# Minibinder variants against TusA

The target is TusA, a sulfur carrier protein from Allochromatium vinosum. The binding site is a mostly helical surface, with a nonpolar patch bordered by charged and polar side chains.

Target sequence: MADFDQELDASGLNCPLPILRAKKTLNAMSSGQVLHVIATDPGSVKDFDAFAKQTGNELMESKEEGGKFHFLIKKS

Starting minibinder, 93 residues: EPPLYLKVRNKKTGETKLVELEYTGIRGMFFARDANDPYAETIEYAVYFDPKRDVLAVYSDDNNWEILPEAAEYEGDYKIALEIAKKNYLLHQ

Modelled complex:
Amino acid sequence: MADFDQELDASGLNCPLPILRAKKTLNAMSSGQVLHVIATDPGSVKDFDAFAKQTGNELMESKEEGGKFHFLIKKS
Amino acid sequence: EPPLYLKVRNKKTGETKLVELEYTGIRGMFFARDANDPYAETIEYAVYFDPKRDVLAVYSDDNNWEILPEAAEYEGDYKIALEIAKKNYLLHQ
């Protein structure tokens, strides 16, 4: 996993909670910082792709590892 | 299209507020912001389809806010937002 500045563990959470928590966390972060999100809802893959596009942030990485989904989102 | 508005009430204090919805493309949800605060960001609230209750619900970090769906001036907006969110939710399952 590339380096990140903040981590959000959204395991066990379903729509819309992982997205809402990620948006709140990113809003408190500075431009250029990277958020690592961990999720277990398979729908999160499409959700975080749409989220990054909607919010203008960069989805740097999206992968499944260890039965979980991992996202790196760079705040623009 | 014109923005959609919902009235919400703080369950703890009774305060009411108008939120403006922003469509997100994310399964059955809108971001929402205080419509009367020019400095508000769209992340303060979210409005989403609750499939268990077949209604819209509002999320806030303190979990103290609820939607007033029968507020007369915004009842039409509630119905439109519910239909949009429900359809989007079902298409993206």

TusA's P16, I19, L20 and F51 form the patch, with C15 at its edge. Its R21, K23 and K24 supply positive charge, and its D41 and D47 negative charge. Every structure and every effect on binding described here comes from computation, with no experiment behind it. Each trial makes substitutions in the incumbent, the best binder so far, and is compared with it.

## Around TusA's C15 and P16

Trial 1 makes M29V in the binder's third strand, where methionine lies against TusA's P16 and I19. Predicted affinity is about unchanged, and the start remains the incumbent. Valine keeps P16 but loses I19, which suggests that methionine's extra reach adds little here.

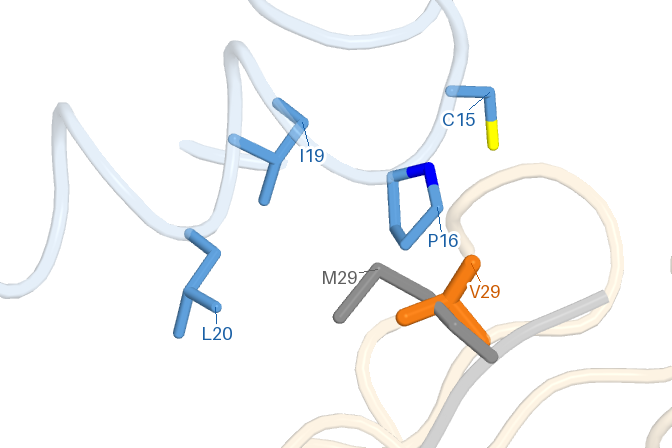
M29V near TusA's C15, P16, I19 and L20, with the old side chain gray, the new one orange and target residues blue. In every panel, a dashed line is a polar contact in that particular model; some don't hold up in repeat predictions, and the text doesn't count them.

Trial 2 combines the loop substitutions R27I+T42E. Binder R27 forms salt bridges with TusA's D41 and D47 and touches its C15 and G43, while T42 has no steady partner. By the model, the variant is about as likely to bind, and it is not kept. Its pose is too uncertain for contacts to be read, so the result does not show that those salt bridges are dispensable.

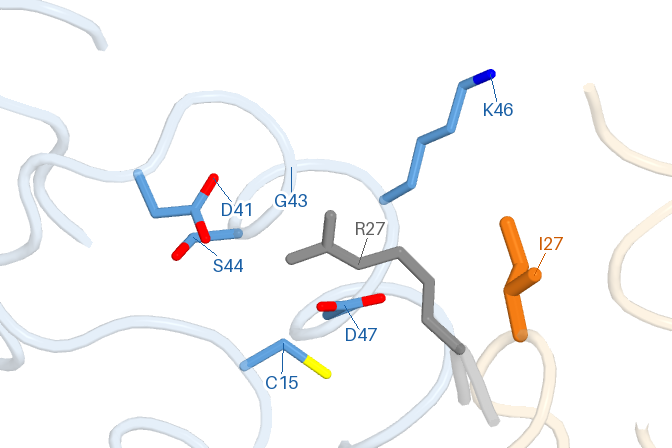
R27I with TusA's C15, D41, G43 and D47.

Trial 3 makes Y48K in the fourth strand, replacing a tyrosine that rests on TusA's P16. Predicted affinity increases greatly, and the variant becomes the incumbent. Lysine lies along both C15 and P16, and binder D61 gains a salt bridge to TusA's R21, although some contacts elsewhere lapse. A slender, flexible chain probably fits this target loop better than a broad ring.

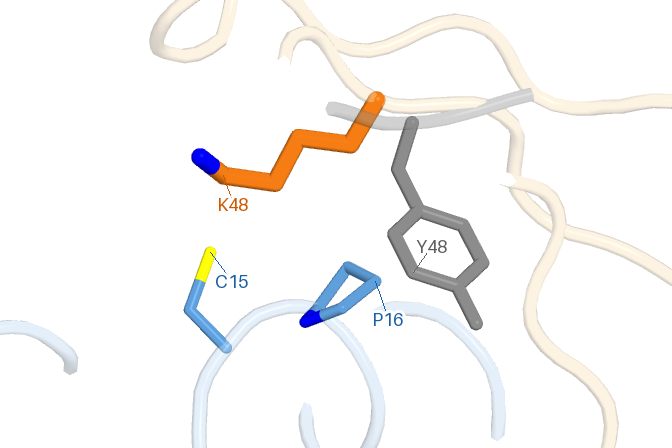
Y48K beside TusA's C15 and P16.

## The surface around TusA's L20

Trial 4 makes A46G, also in the fourth strand, where alanine's methyl group sits against TusA's P16 and L20. The model finds this variant far less likely to bind, so alanine stays. Glycine only grazes L20 and loses P16. Removing the methyl probably leaves a gap over the nonpolar patch, and glycine may also loosen the strand.

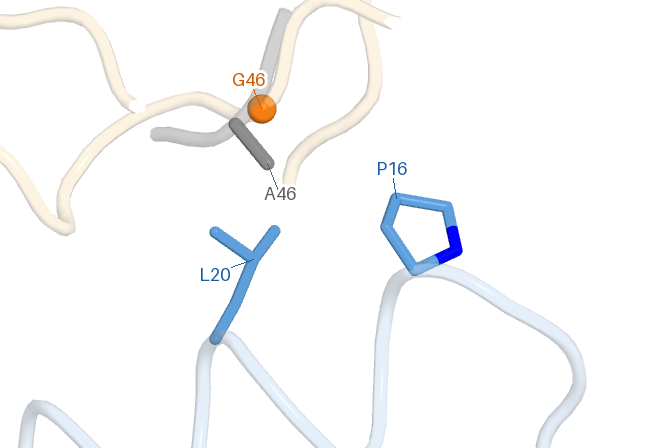
A46G with TusA's P16 and L20.

Trial 5 makes E44V, at a glutamate in the same strand that just brushes TusA's L20. Predicted affinity decreases, and the substitution is dropped. Valine makes fuller contact, reaching the target's L20, K23 and K24, so added contact alone is not enough. One plausible cost is the loss of a negative charge beside those lysines.

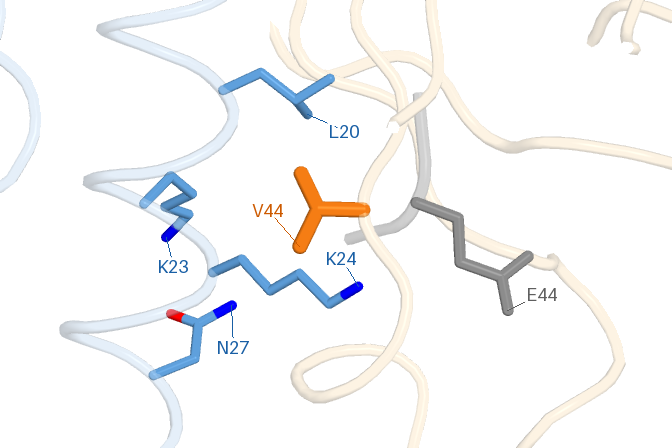
E44V among TusA's L20, K23, K24 and N27.

Trial 6 combines Y23R+M29V+I43P. In the incumbent, Y23 has no steady target contact, M29 touches TusA's P16 and I19, and I43 touches TusA's K23. A large increase in predicted affinity follows, and all three are carried forward.

Binder R23 has no steady partner either, V29 holds the same partners as methionine, and P43 meets TusA's L20 as well as K23. Binder I26 and F31 also gain contact with the target's I19 and L20, respectively. Proline may hold its loop in a shape that seats the nonpolar face better, but no variant isolates it, and M29V alone made no clear difference in the starting design.

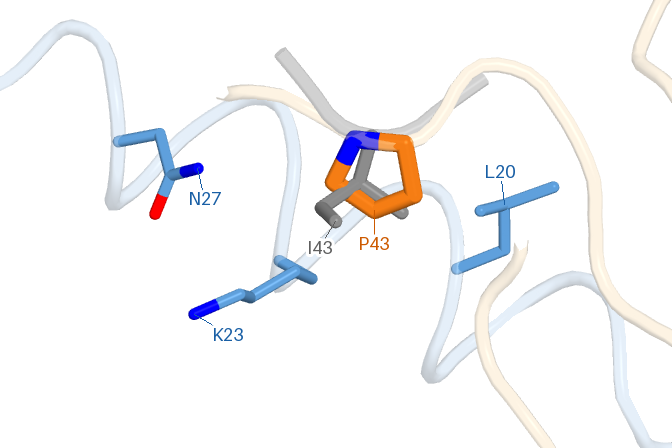
I43P near TusA's L20, K23 and N27.

## The binder's loops

Trial 7 makes R53K at a loop position with no lasting contact with TusA. Predicted affinity stays about level, and the incumbent stands. Lysine finds no partner either, as might be expected of a swap that preserves charge away from the interface.

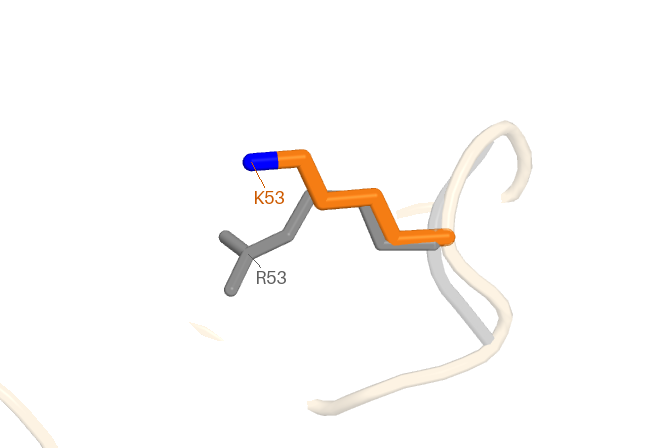
R53K, with no target residue close enough to be drawn.

Trial 8 pairs I26R+P43V. Binder I26 nestles among TusA's I19, D47, A50 and F51, while P43 lies against the target's L20 and K23. The pair is far less likely to bind, by the model, and is discarded.

Arginine touches TusA's A50 and K46 and hydrogen-bonds to the backbone of K46, but this puts like charges close together and gives up I19, D47 and F51. Valine keeps only the target's K23, and neighbouring binder T42 loses its hold on TusA's K24 and N27. Lost nonpolar contact and charge repulsion are likely causes, though the two substitutions' shares cannot be separated.

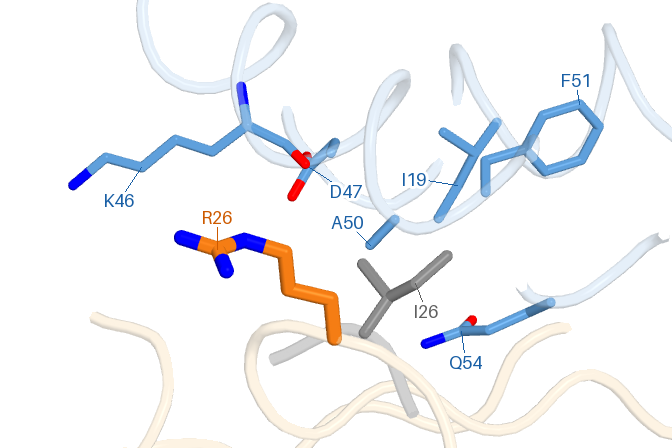
I26R among TusA's I19, K46, D47, A50 and F51.

## The strands facing TusA's P16 and L20

Trial 9 makes K48Y, returning tyrosine to the position where lysine touches TusA's C15 and P16. Predicted affinity decreases, so lysine is retained. The ring contacts the target's P16 and L20, leaving C15, and the pose shifts. Binder F31 loses TusA's I19 and L20, while new contacts form at the target's Q54. Together with trial 3, this suggests that lysine lets the binder sit more favorably on the patch.

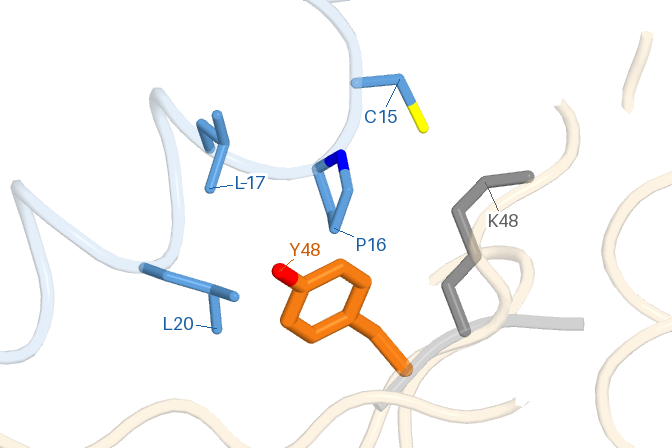
K48Y with TusA's C15, P16, L17 and L20.

Trial 10 combines V19I+V29I+Y45F. Binder V19 has no steady target contact, V29 meets TusA's P16 and I19, and Y45 skims its L20. The model sees little difference in the likelihood of binding, and none of the three is kept. Binder I19 stays out of contact, I29 adds the target's C15, and F45 still skims L20. Binder E44 loses a salt bridge to TusA's K24, so small gains and losses may cancel.

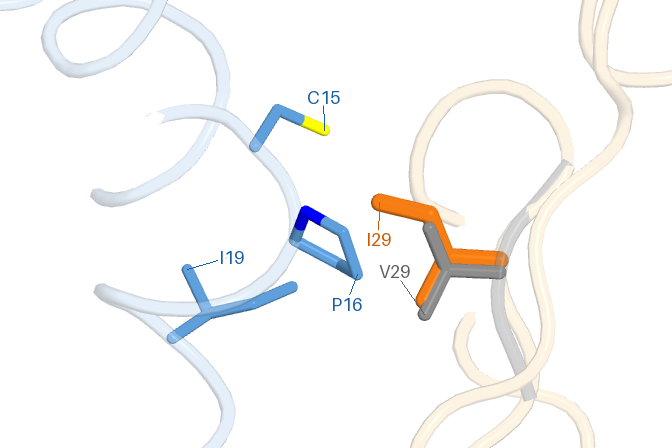
V29I beside TusA's C15, P16 and I19.

Trial 11 pairs Y45H+E70K. The tyrosine has only glancing contact with TusA's L20, and the glutamate sits in a loop without a steady partner. Predicted affinity increases slightly, enough to make this the incumbent. Histidine touches L20 just as lightly, and lysine gains no partner. The contacts do not explain the small gain or show which substitution supplies it.

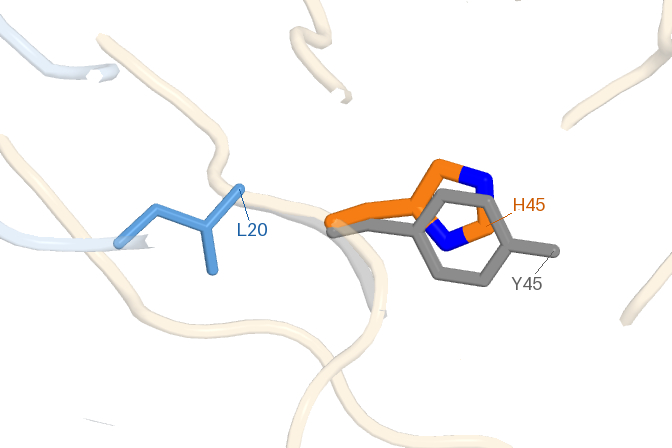
Y45H next to TusA's L20.

## The binder's third strand

Trial 12 makes R33Y, replacing an arginine that has no steady contact with the target. By the model, the variant is more likely to bind, and it takes over as incumbent. Tyrosine only brushes TusA's K23, but backbone hydrogen bonds appear between binder R23 and target Q54, and between binder E41 and target N27. Removing a positive charge near K23 may let the surfaces settle together.

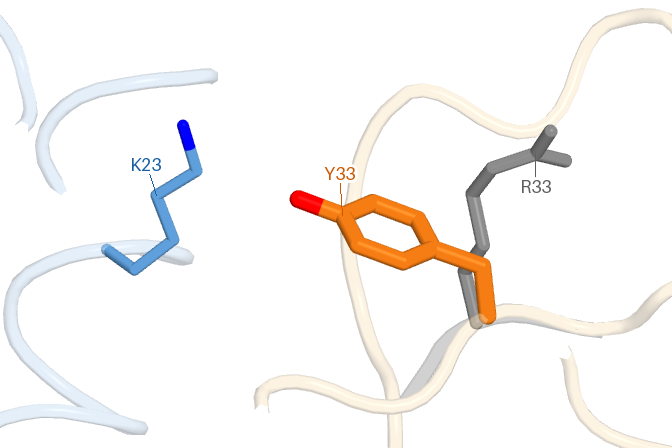
R33Y near TusA's K23.

Trial 13 makes V29I on its own, at the valine that touches TusA's P16 and I19. The result is a decrease in predicted affinity, and valine stays. Isoleucine keeps P16 but trades I19 for C15, and the backbone hydrogen bond from binder R23 to target Q54 disappears. Size alone is an unlikely explanation, since methionine matched valine in trial 1 and isoleucine was tolerated alongside other substitutions in trial 10. The fit here probably depends on the surrounding residues.

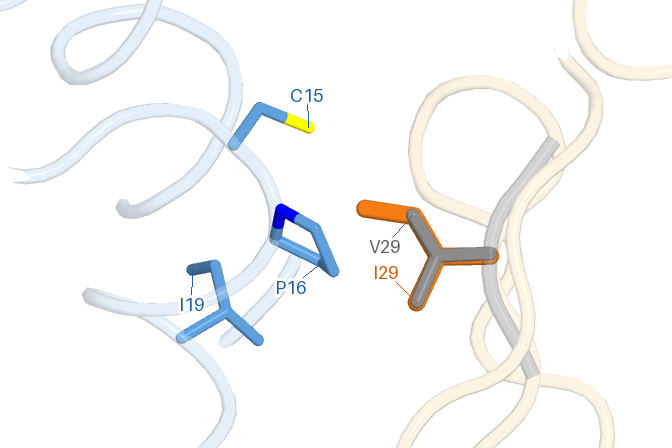
V29I with TusA's C15, P16 and I19.

## The interface edge beside TusA's L20

Trial 14 makes H45F, where histidine lightly touches TusA's L20. Predicted affinity hardly moves, and the incumbent is unchanged. Phenylalanine makes the same marginal contact, while binder E44 and D61 lose their salt bridges to the target's K24. This position seems to contribute too little surface for the kind of ring to matter much.

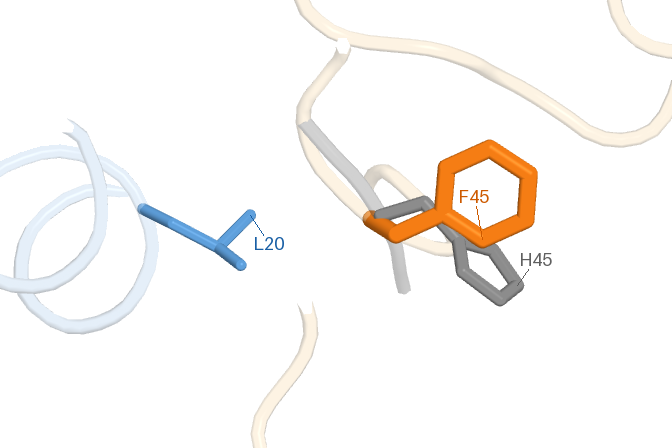
H45F beside TusA's L20.

Trial 15 combines N36D+H45F+K79E. Binder N36, in a loop, and K79, in the helix, have no steady target contacts, and H45 grazes TusA's L20. The variant is about as likely to bind as the incumbent, by the model, and is not adopted. Neither new acidic side chain finds a partner, and phenylalanine again only grazes L20. Contacts shift elsewhere, but extra negative charge away from the site appears to offer little.

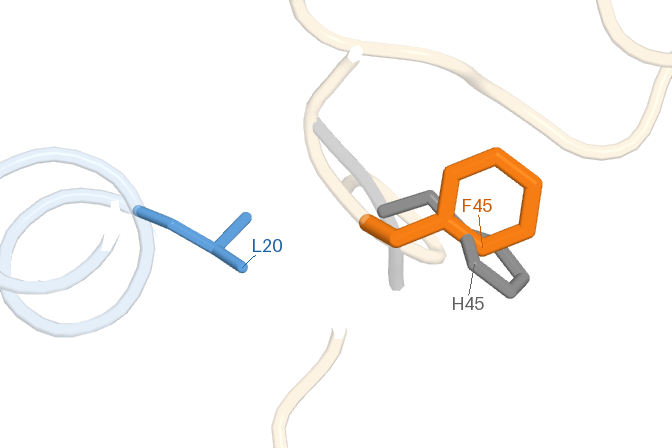
H45F, one of this trial's substitutions, with TusA's L20.

## The whole interface

The best design is the incumbent from trial 12, which carries Y23R+M29V+R33Y+I43P+Y45H+Y48K+E70K. Its predicted affinity is far higher than that of the start, and its interface is modelled with confidence.

Final sequence: EPPLYLKVRNKKTGETKLVELERTGIRGVFFAYDANDPYAETPEHAVKFDPKRDVLAVYSDDNNWEILPKAAEYEGDYKIALEIAKKNYLLHQ

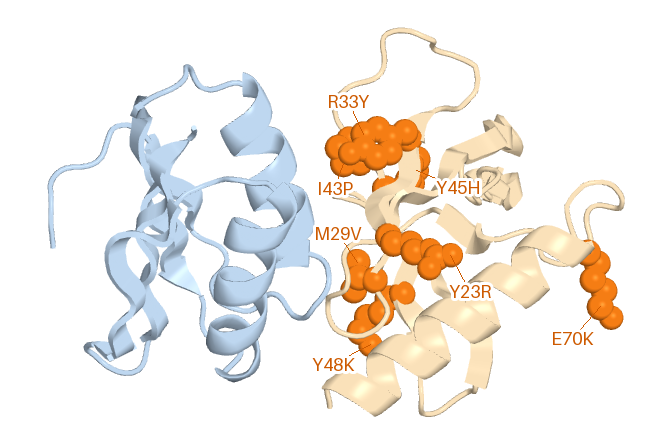
The final complex, with TusA pale blue, the binder pale orange and side chains that differ from the start as orange spheres.

The predictions favor a binder that covers TusA's P16, I19, L20 and F51 with closely fitting nonpolar side chains. Binder I26, V29, F31, P43 and A46 provide that cover. Single substitutions support alanine over glycine at 46 and, in the final setting, valine over isoleucine at 29. Support for I26 and P43 comes from combined changes, and F31 is never varied. At binder position 48, lysine lying along the target's C15 and P16 is favored over tyrosine in both directions of the swap.

Around this center, the favored design complements the target's charges. Binder E44 and D61 face TusA's K24, D61 also reaches its R21, and binder R27 pairs with its D41 and D47, although no individual salt bridge is shown to be essential. Tyrosine is preferred to arginine at binder position 33, while position 45 accepts several rings. The predictions disfavor stripping the side chain from binder position 46, replacing the acid at 44 with valine, and putting arginine at 26 together with valine at 43.